Designing a nanobody against a Bacillaceae cell-wall binding lipoprotein

The target is a cell-wall binding lipoprotein from Bacillaceae, or possibly one domain of it.

Target sequence: MILLVGCSQNTAEDVFNHLEKAVELEQPFEEQQAVLVEAEEKEHQIYEEAIALGLDEFEQIIVLSDEALSSIDQREEAVSLEKESIESSYEEFKQVELLQEEFDDEELLSLFKGFSNEMESRYESYQQLFENYTHSIQLDRELFQLLKEEDLELIDLQTKIDEVNDSYQKVNELKEQFNDFTTQYNQSKQAFYEAANLDVTYVDSND

The site is mostly helical. One stretch of the target supplies H44, Y47, I51 and A52, followed by a loop holding L53. Another supplies L143 and a run from L154 to Q169, where hydrophobic side chains mix with the polar Q158 and N165 and the acidic D162.

The binder is a nanobody with three binding loops, CDR1, CDR2 and CDR3.

Starting sequence: EVQLVESGGGVVQPGGSLRLSCVASRIIYGPLLMAWYRQTPGNQRDWLATIDLRNKKEYADSVKGRFTVSRDNAKNTVYLQMNSLRPEDTALYYCRDELRGYWGQGTLVTVSS

Folding the sequences together gives this model.
């Protein structure tokens, strides 16, 4: 009797501690989201300025294009920080998976498996998002390098912007998928906390 | 996948005005060279106006001075302002991505009493 209660409750508390540490490890990922959005908006505005200029202003087109390329380099650094944050968080989450065999309560084990599967799907979807976003960054570089060509043909520019547009359509689809798995994971995690009698306000509510 | 959608067609009296819109949806960067055409039944599509990435505009003689093409790159939208409309302007109006050859669905303009 006493042994059964102690084993599952201690394991659930260990899971909680790991999952809360994993949340903390994703703070850099969250901080980079605004950086990426602002840089994308800046680079779009630079593009619009550059294409409005005539060839008698080609030196300004080069200045603008180089400003965008610098922003793209900084955005790529932000993506690297984002990935490092997600990888660190996932490494902490994997410590939780080692605890699966310690559960002797079937309800808690079922809830544990549920949120674990959703985190695995979330992580896989992030890998696809990272790969496709990195590809979009490469296309963005090519776009602004192309604007610096004095003999640029409109068809070549149109082809490049079509490639960029298509790549971001895919990125947006993957962002939606990642966000959906995050929501599912958070909900399933919360259900596990409730079933384990872990205080959902365990983190100080005075934030 | 870029899609072109025209709107703003309708019924107007001779001498009236309409503003047509062509939106390129689901894209970050809009098409670089856009044109307006119109078509009456049984005839080929007639070119009306072209606008490029630098707002350089060209017009068919039949509409010069009455029609104005413009663009709003922030909305990925090209406009055709049609003034002093005549019954012979009655047609299905299309926008076209000139470099890729894509057409919109068309919007009907009817000029009648």
């Amino acid at each position: 009797m006493i042994l059964l209660v102690g084993c599952s409750q201690n394991t659930a508390e260990d899971v909680f501690n790991h999952l809360e540490k994993a949340v903390e490890l994703e703070q850099p990922f969250e901080e980079q989201q605004a950086v990426l959005v602002e840089a994308e908006e800046k680079e779009h505005q630079i593009y619009e300025e550059a294409i409005a200029l005539g060839l008698d202003e080609f030196e300004q087109i080069i200045v603008l294009s180089d400003e965008a390329l610098s922003s793209i380099d900084q955005r790529e650094e932000a993506v690297s920080l984002e990935k490092e944050s997600i990888e660190s968080s996932y490494e902490e989450f994997k410590q939780v998976e080692l605890l699966q065999e310690e559960f002797d309560d079937e309800e808690l084990l079922s809830l544990f498996k549920g949120f674990s599967n959703e985190m695995e799907s979330r992580y896989e979807s992030y890998q696809q998002l990272f790969e496709n976003y990195t590809h979009s960054i490469q296309l963005d570089r090519e776009l602004f390098q192309l604007l610096k060509e004095e003999d640029l043909e409109l068809i070549d520019l149109q082809t490049k912007i079509d490639e960029v547009n298509d790549s971001y359509q895919k990125v947006n689809e993957l962002k939606e998928q990642f966000n959906d798995f995050t929501t599912q994971y958070n909900q399933s995690k919360q259900a596990f906390y409730e079933a384990a009698n872990l205080d959902v306000t365990y983190v100080d509510s005075n934030d | 996948e870029v899609q072109l959608v025209e709107s703003g067609g309708g019924v107007v009296q001779p001498g009236g005005s309409l503003r047509l819109s062509c939106v390129a949806s689901r894209i970050i960067y809009g098409p670089l060279l856009m044109a307006w055409y119109r078509q009456t039944p049984g005839n080929q599509r007639d070119w009306l106006a072209t606008i490029d990435l630098r707002n350089k505009k060209e017009y068919a003689d039949s509409v010069k001075g009455r029609f104005t093409v413009s663009r709003d790159n922030a909305k990925n939208t090209v406009y055709l302002q049609m003034n002093s409309l005549r019954p012979e302007d009655t047609a299905l109006y299309y926008c076209r991505d000139e470099l890729r050859g894509y057409w919109g669905q068309g919007t009907l303009v009817t000029v009648s009493s």

Residues are numbered sequentially along each chain, without an antibody numbering scheme. All structures and outcomes here are computed predictions, plausible but unconfirmed by measurement.

1. What is the expected effect on binding of Y29->T, in CDR1 of the starting nanobody? It is expected to diminish binding greatly. The tyrosine lies against target H44, Y47, L143, I161 and V164, with a backbone hydrogen bond to N165, so it spans both stretches of the site. With threonine, the nanobody has no reliable placement on the target. A short, branched side chain probably cannot fill the ring's space, and the starting design remains the running best.

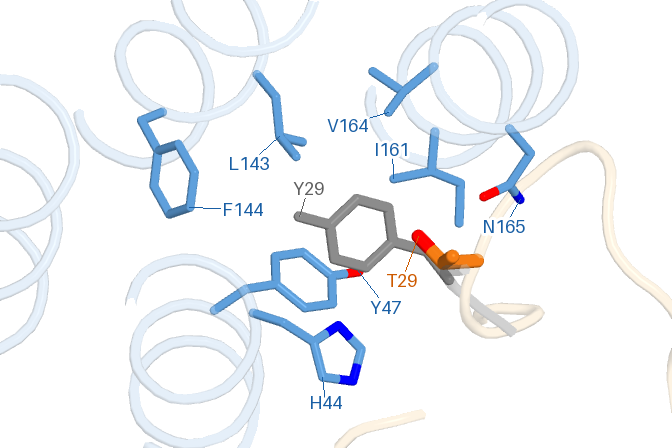
Y29->T laid onto the earlier design's pose, with the old side chain gray, the new one orange, and target H44, Y47, L143, F144, I161, V164 and N165 blue. In every panel, a dashed line is a polar contact in that particular model; the discussion ignores those that don't recur across predictions.

2. What would you expect if L53->F in CDR2 and R100->S in CDR3 were applied together? Expect much stronger binding, probably. Binder F53 meets target I51 and L154, as the leucine does, and its ring may cover them more fully. Binder R100 rests against target Q158 and D162 and forms a salt bridge with the latter, whereas serine simply hydrogen-bonds to D162. Binder E1 also gains a backbone hydrogen bond to target D166, and binder R26 settles against target Q169. Neither substitution can be credited alone, and both carry forward.

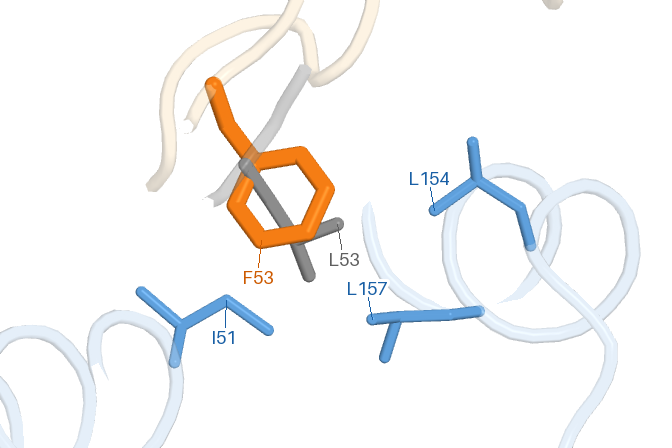
L53->F in the binder, with target I51, L154 and L157.

3. Is binding better after S100->W in CDR3, or not? It is predicted to be worse. Tryptophan keeps a hydrogen bond to target D162 and adds contact with I155 and Q158, while binder L33 reaches target L154. However, the newly gained contacts of binder E1 and R26 disappear. The bulky ring may shift the nanobody, gaining local packing at a cost elsewhere. Serine stays.

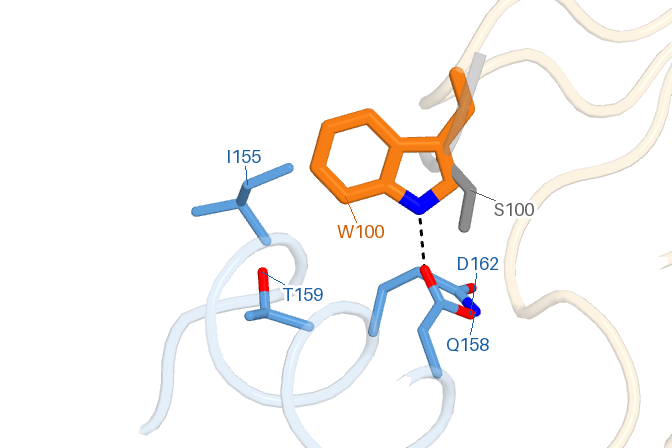
S100->W, with target I155, Q158, T159 and D162.

4. Would the Y29->Q variant bind the target better or worse than the running best? Far worse, according to the prediction. Glutamine is longer than threonine, yet no dependable bound arrangement emerges. Its flexible, polar side chain is probably a poor replacement for a flat ring among target Y47, L143, I161 and V164. The tyrosine is kept.

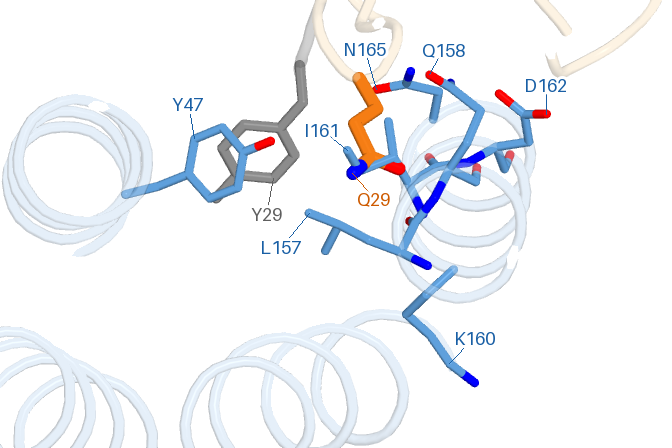
Y29->Q laid onto the earlier design's pose, with target Y47, L157, Q158, K160, I161, D162 and N165.

5. In short, how should R26->A in CDR1 affect binding? It is expected to have essentially no effect. The arginine leans on target Q169, while alanine only grazes N165 and Q169. That packing therefore seems to contribute little, a reminder that a visible contact need not be an important one. The running best is unchanged and retains R26.

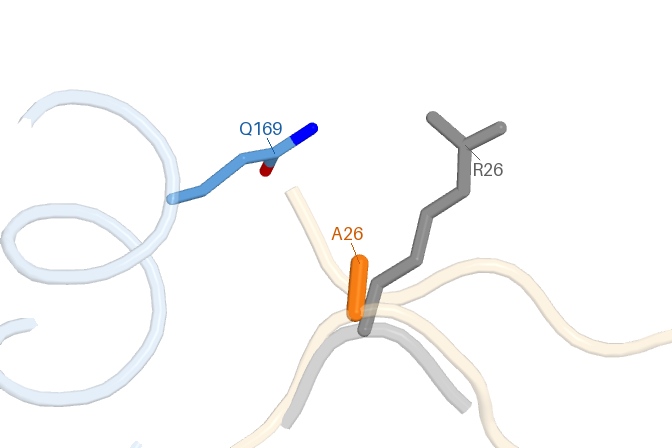
R26->A, with target Q169.

6. What would you expect if Y29->N were applied to CDR1? Much weaker binding is the prediction. The tyrosine's contacts, from target H44 across to V164, give way to a complex too uncertain to interpret. Asparagine can form hydrogen bonds, but it lacks the broad nonpolar face that this pocket appears to need. The substitution is dropped.

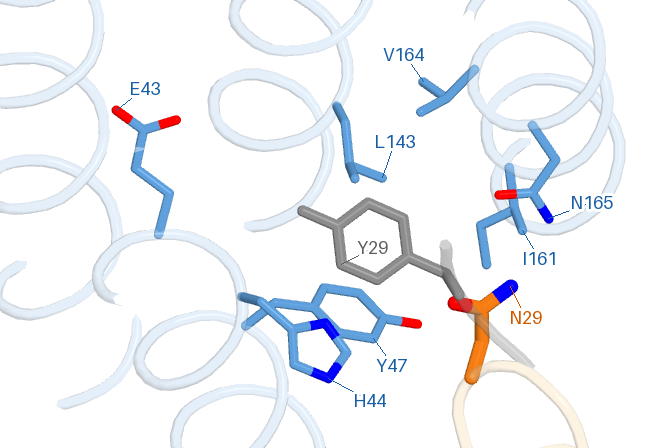
Y29->N, with target E43, H44, Y47, L143, I161, V164 and N165.

7. Is binding better after P31->V in CDR1 and L99->N in CDR3, or not? It is computed to be far worse. Binder P31 only brushes target Q158, while binder L99 sits against target L154, I155 and Q158. After the change, the nanobody cannot be placed with confidence. Asparagine may suit that largely hydrophobic patch poorly, and losing proline may loosen CDR1, but the effects cannot be separated. Neither substitution is kept.

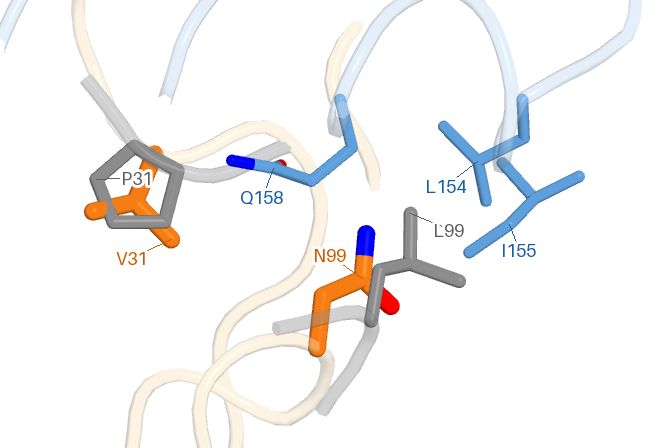
L99->N and P31->V, with target L154, I155 and Q158.

8. Would the F53->Y variant in CDR2 bind better or worse than the running best? Better, as modelled. Both rings lie against target I51 and L154, so the contacts do not explain the gain. Tyrosine's hydroxyl might suit a position partly exposed to water, though that is conjecture. Y53 joins the running best.

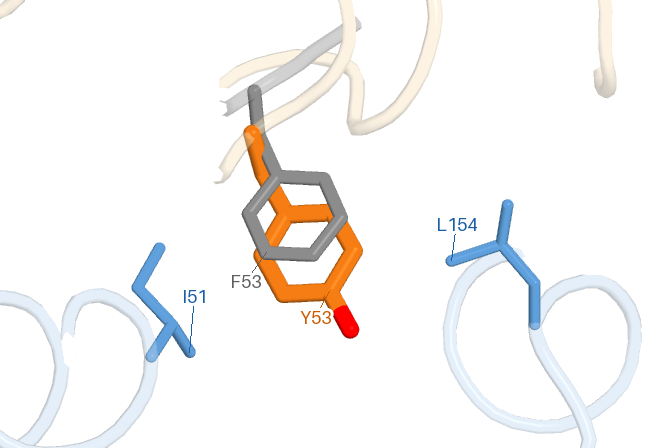
F53->Y, with target I51 and L154.

9. With binder Y53 now in place, what is the expected effect of Y29->N? It is again expected to diminish binding sharply. Without the ring against target H44, Y47, L143, I161 and V164, the nanobody once more finds no convincing position. The improvement in CDR2 apparently cannot make up for this loss in CDR1, and Y29 stays.

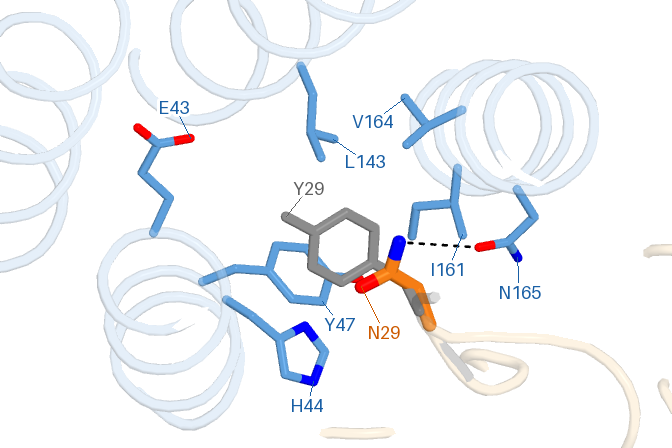
Y29->N, with target E43, H44, Y47, L143, I161, V164 and N165.

10. What would you expect from applying Y29->K and L33->F, both in CDR1? Expect much weaker binding, most likely. Lysine retains contact with target Y47 and L143 and the backbone hydrogen bond to N165, but loses H44, I161 and V164. Binder L33 skims target Q158, whereas phenylalanine makes no lasting contact. Elsewhere, binder I28 loses its backbone hydrogen bond to target H44, and binder L32 and L99 part from target L154 and I155, respectively. Binder E1 gains a backbone hydrogen bond to target Q169. The earlier designs make the missing tyrosine the likely cause, although F33 may contribute. Both substitutions are discarded.

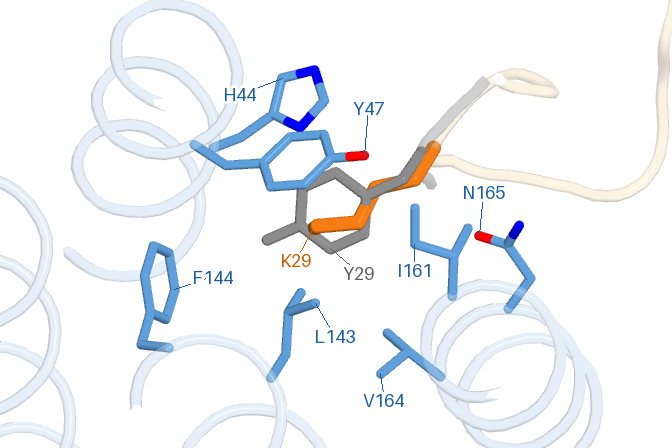
Y29->K, with target H44, Y47, L143, F144, I161, V164 and N165.

11. Is binding better after D97->E in CDR3, or not? Yes, it is predicted to be better. Both acids put a negative charge near target D162, so that potential repulsion remains. Glutamate, longer by a methylene group, also packs against target Q158. This added reach plausibly explains the gain, which comes even though binder R26 loses a backbone hydrogen bond to target Q169. E97 carries forward.

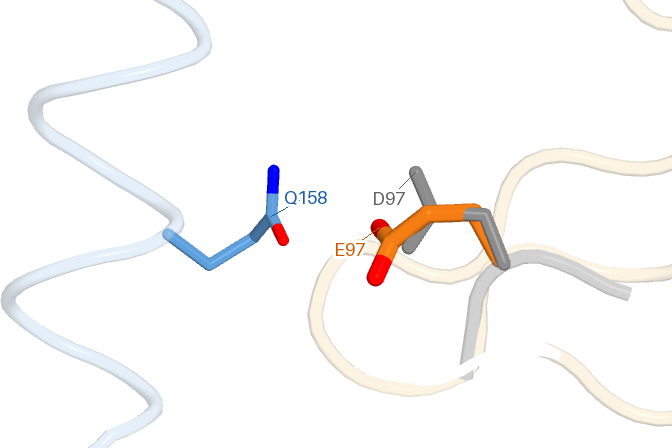
D97->E, with target Q158.

12. Would a variant with R26->A in CDR1 and S100->P in CDR3 bind better or worse than the running best? Far worse, by prediction. Alanine keeps only a trace of the contact with target Q169, and proline replaces the hydrogen bond to target D162 with a faint touch. Binder E97 switches from packing against target Q158 to hydrogen-bonding with it, and binder R54 loses its bond to the backbone of target A52. Since R26->A alone is neutral in design 5, suspicion falls on proline, which cannot donate a hydrogen bond and restricts the loop's shape. Neither substitution is adopted.

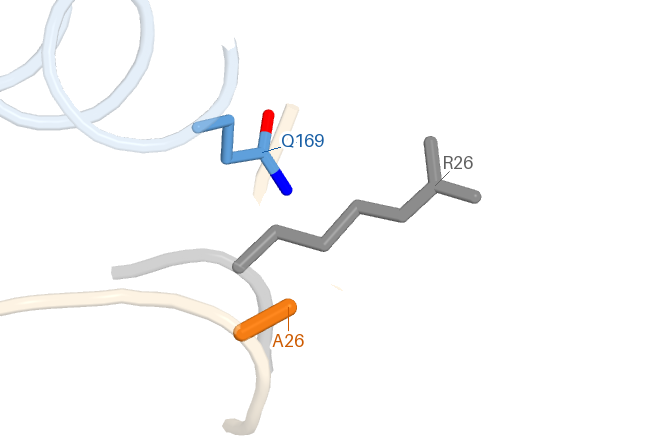
R26->A, with target Q169.

13. Briefly, what effect should I27->S in CDR1 and Y102->E in CDR3 have? They are expected to diminish binding. Binder I27 rests on target N165, which serine hardly reaches. Binder Y102 lightly touches target D162, while glutamate holds no stable contact. The hydrogen bonds from binder S100 to target D162 and from binder R54 to the backbone of target A52 also vanish. Lost packing, extra negative charge near target D162, or both could be responsible. The running best stands.

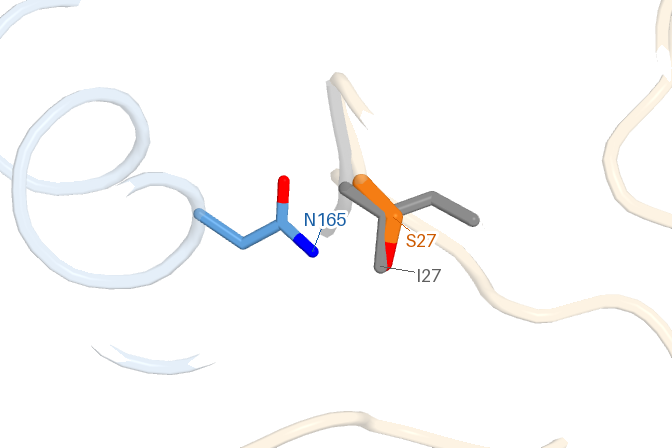
I27->S, with target N165.

14. What would you expect if L32->V were applied to CDR1? Expect far weaker binding, probably. Leucine contacts target L154, L157, Q158 and I161, with a backbone hydrogen bond to Q158. Valine keeps all of these except I161. Binder Y53 and R54 gain contact with target L157 and L55, respectively, but R54 loses its bonds to the backbone of target I51 and A52, and binder R26 leaves target Q169. Valine is shorter and branches nearer the backbone, so it may both underfill the site and shift the neighboring loops. Leucine stays.

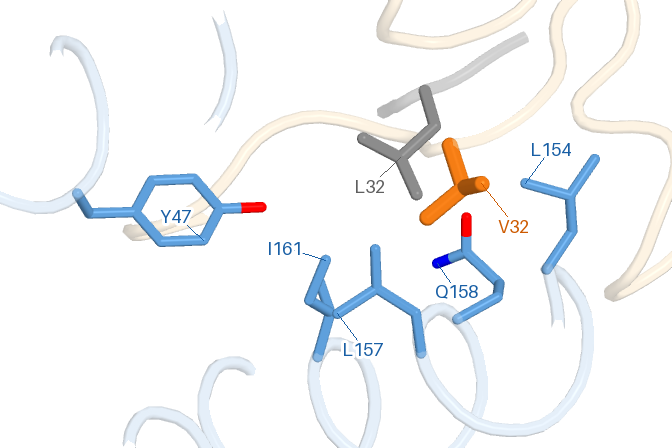
L32->V, with target Y47, L154, L157, Q158 and I161.

15. Is binding better after S100->K in CDR3, or not? No, modelled binding is worse. Lysine could in principle pair with target D162, but it hydrogen-bonds to target T159 instead, and the serine's bond to D162 is lost. Binder E97 no longer sits close to the like charge of target D162, yet that relief seems too small to compensate. Serine is retained.

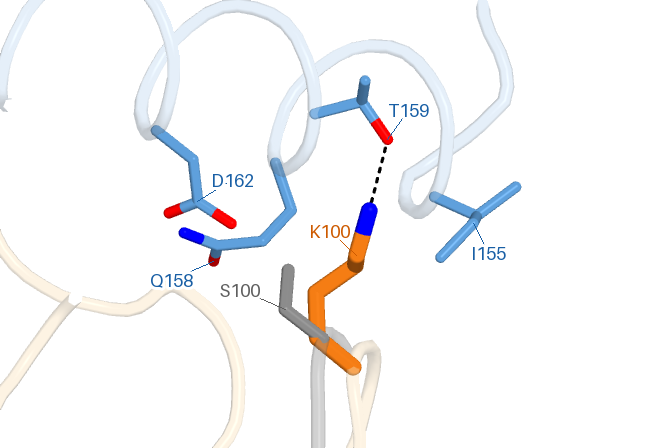
S100->K, with target I155, Q158, T159 and D162.

The best design overall is design 11, which carries L53->Y, D97->E and R100->S. It is predicted to bind far better than the starting nanobody, and its interface is modelled with confidence.

Final sequence: EVQLVESGGGVVQPGGSLRLSCVASRIIYGPLLMAWYRQTPGNQRDWLATIDYRNKKEYADSVKGRFTVSRDNAKNTVYLQMNSLRPEDTALYYCREELSGYWGQGTLVTVSS

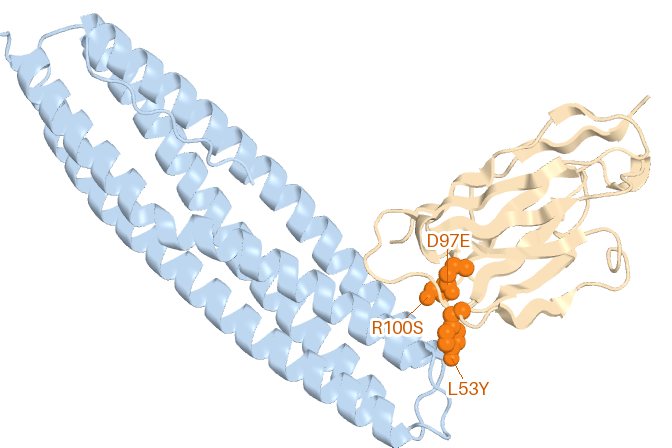
The whole final complex, with the target pale blue, the binder pale orange, and the side chains that differ from the start as orange spheres.

The predictions favor a binder anchored through CDR1, with tyrosine at position 29 filling the pocket of target H44, Y47, L143, I161 and V164, and leucine at 32 reaching target I161. In CDR2 they favor an aromatic ring at 53, tyrosine over phenylalanine, against target I51 and L154, while binder R54 hydrogen-bonds to the nearby target backbone. In CDR3 the favored combination is a glutamate at 97 long enough to meet target Q158, a hydrophobic leucine at 99 on target L154 and I155, and a small, polar serine at 100 bonded to target D162. The arginine at binder position 26 appears dispensable.

The predictions argue against replacing binder Y29 with a nonaromatic polar residue, shortening L32, or placing tryptophan or lysine at 100. Proline at 100 and the pairs P31->V with L99->N and I27->S with Y102->E are also best avoided, though that evidence comes only from combined substitutions.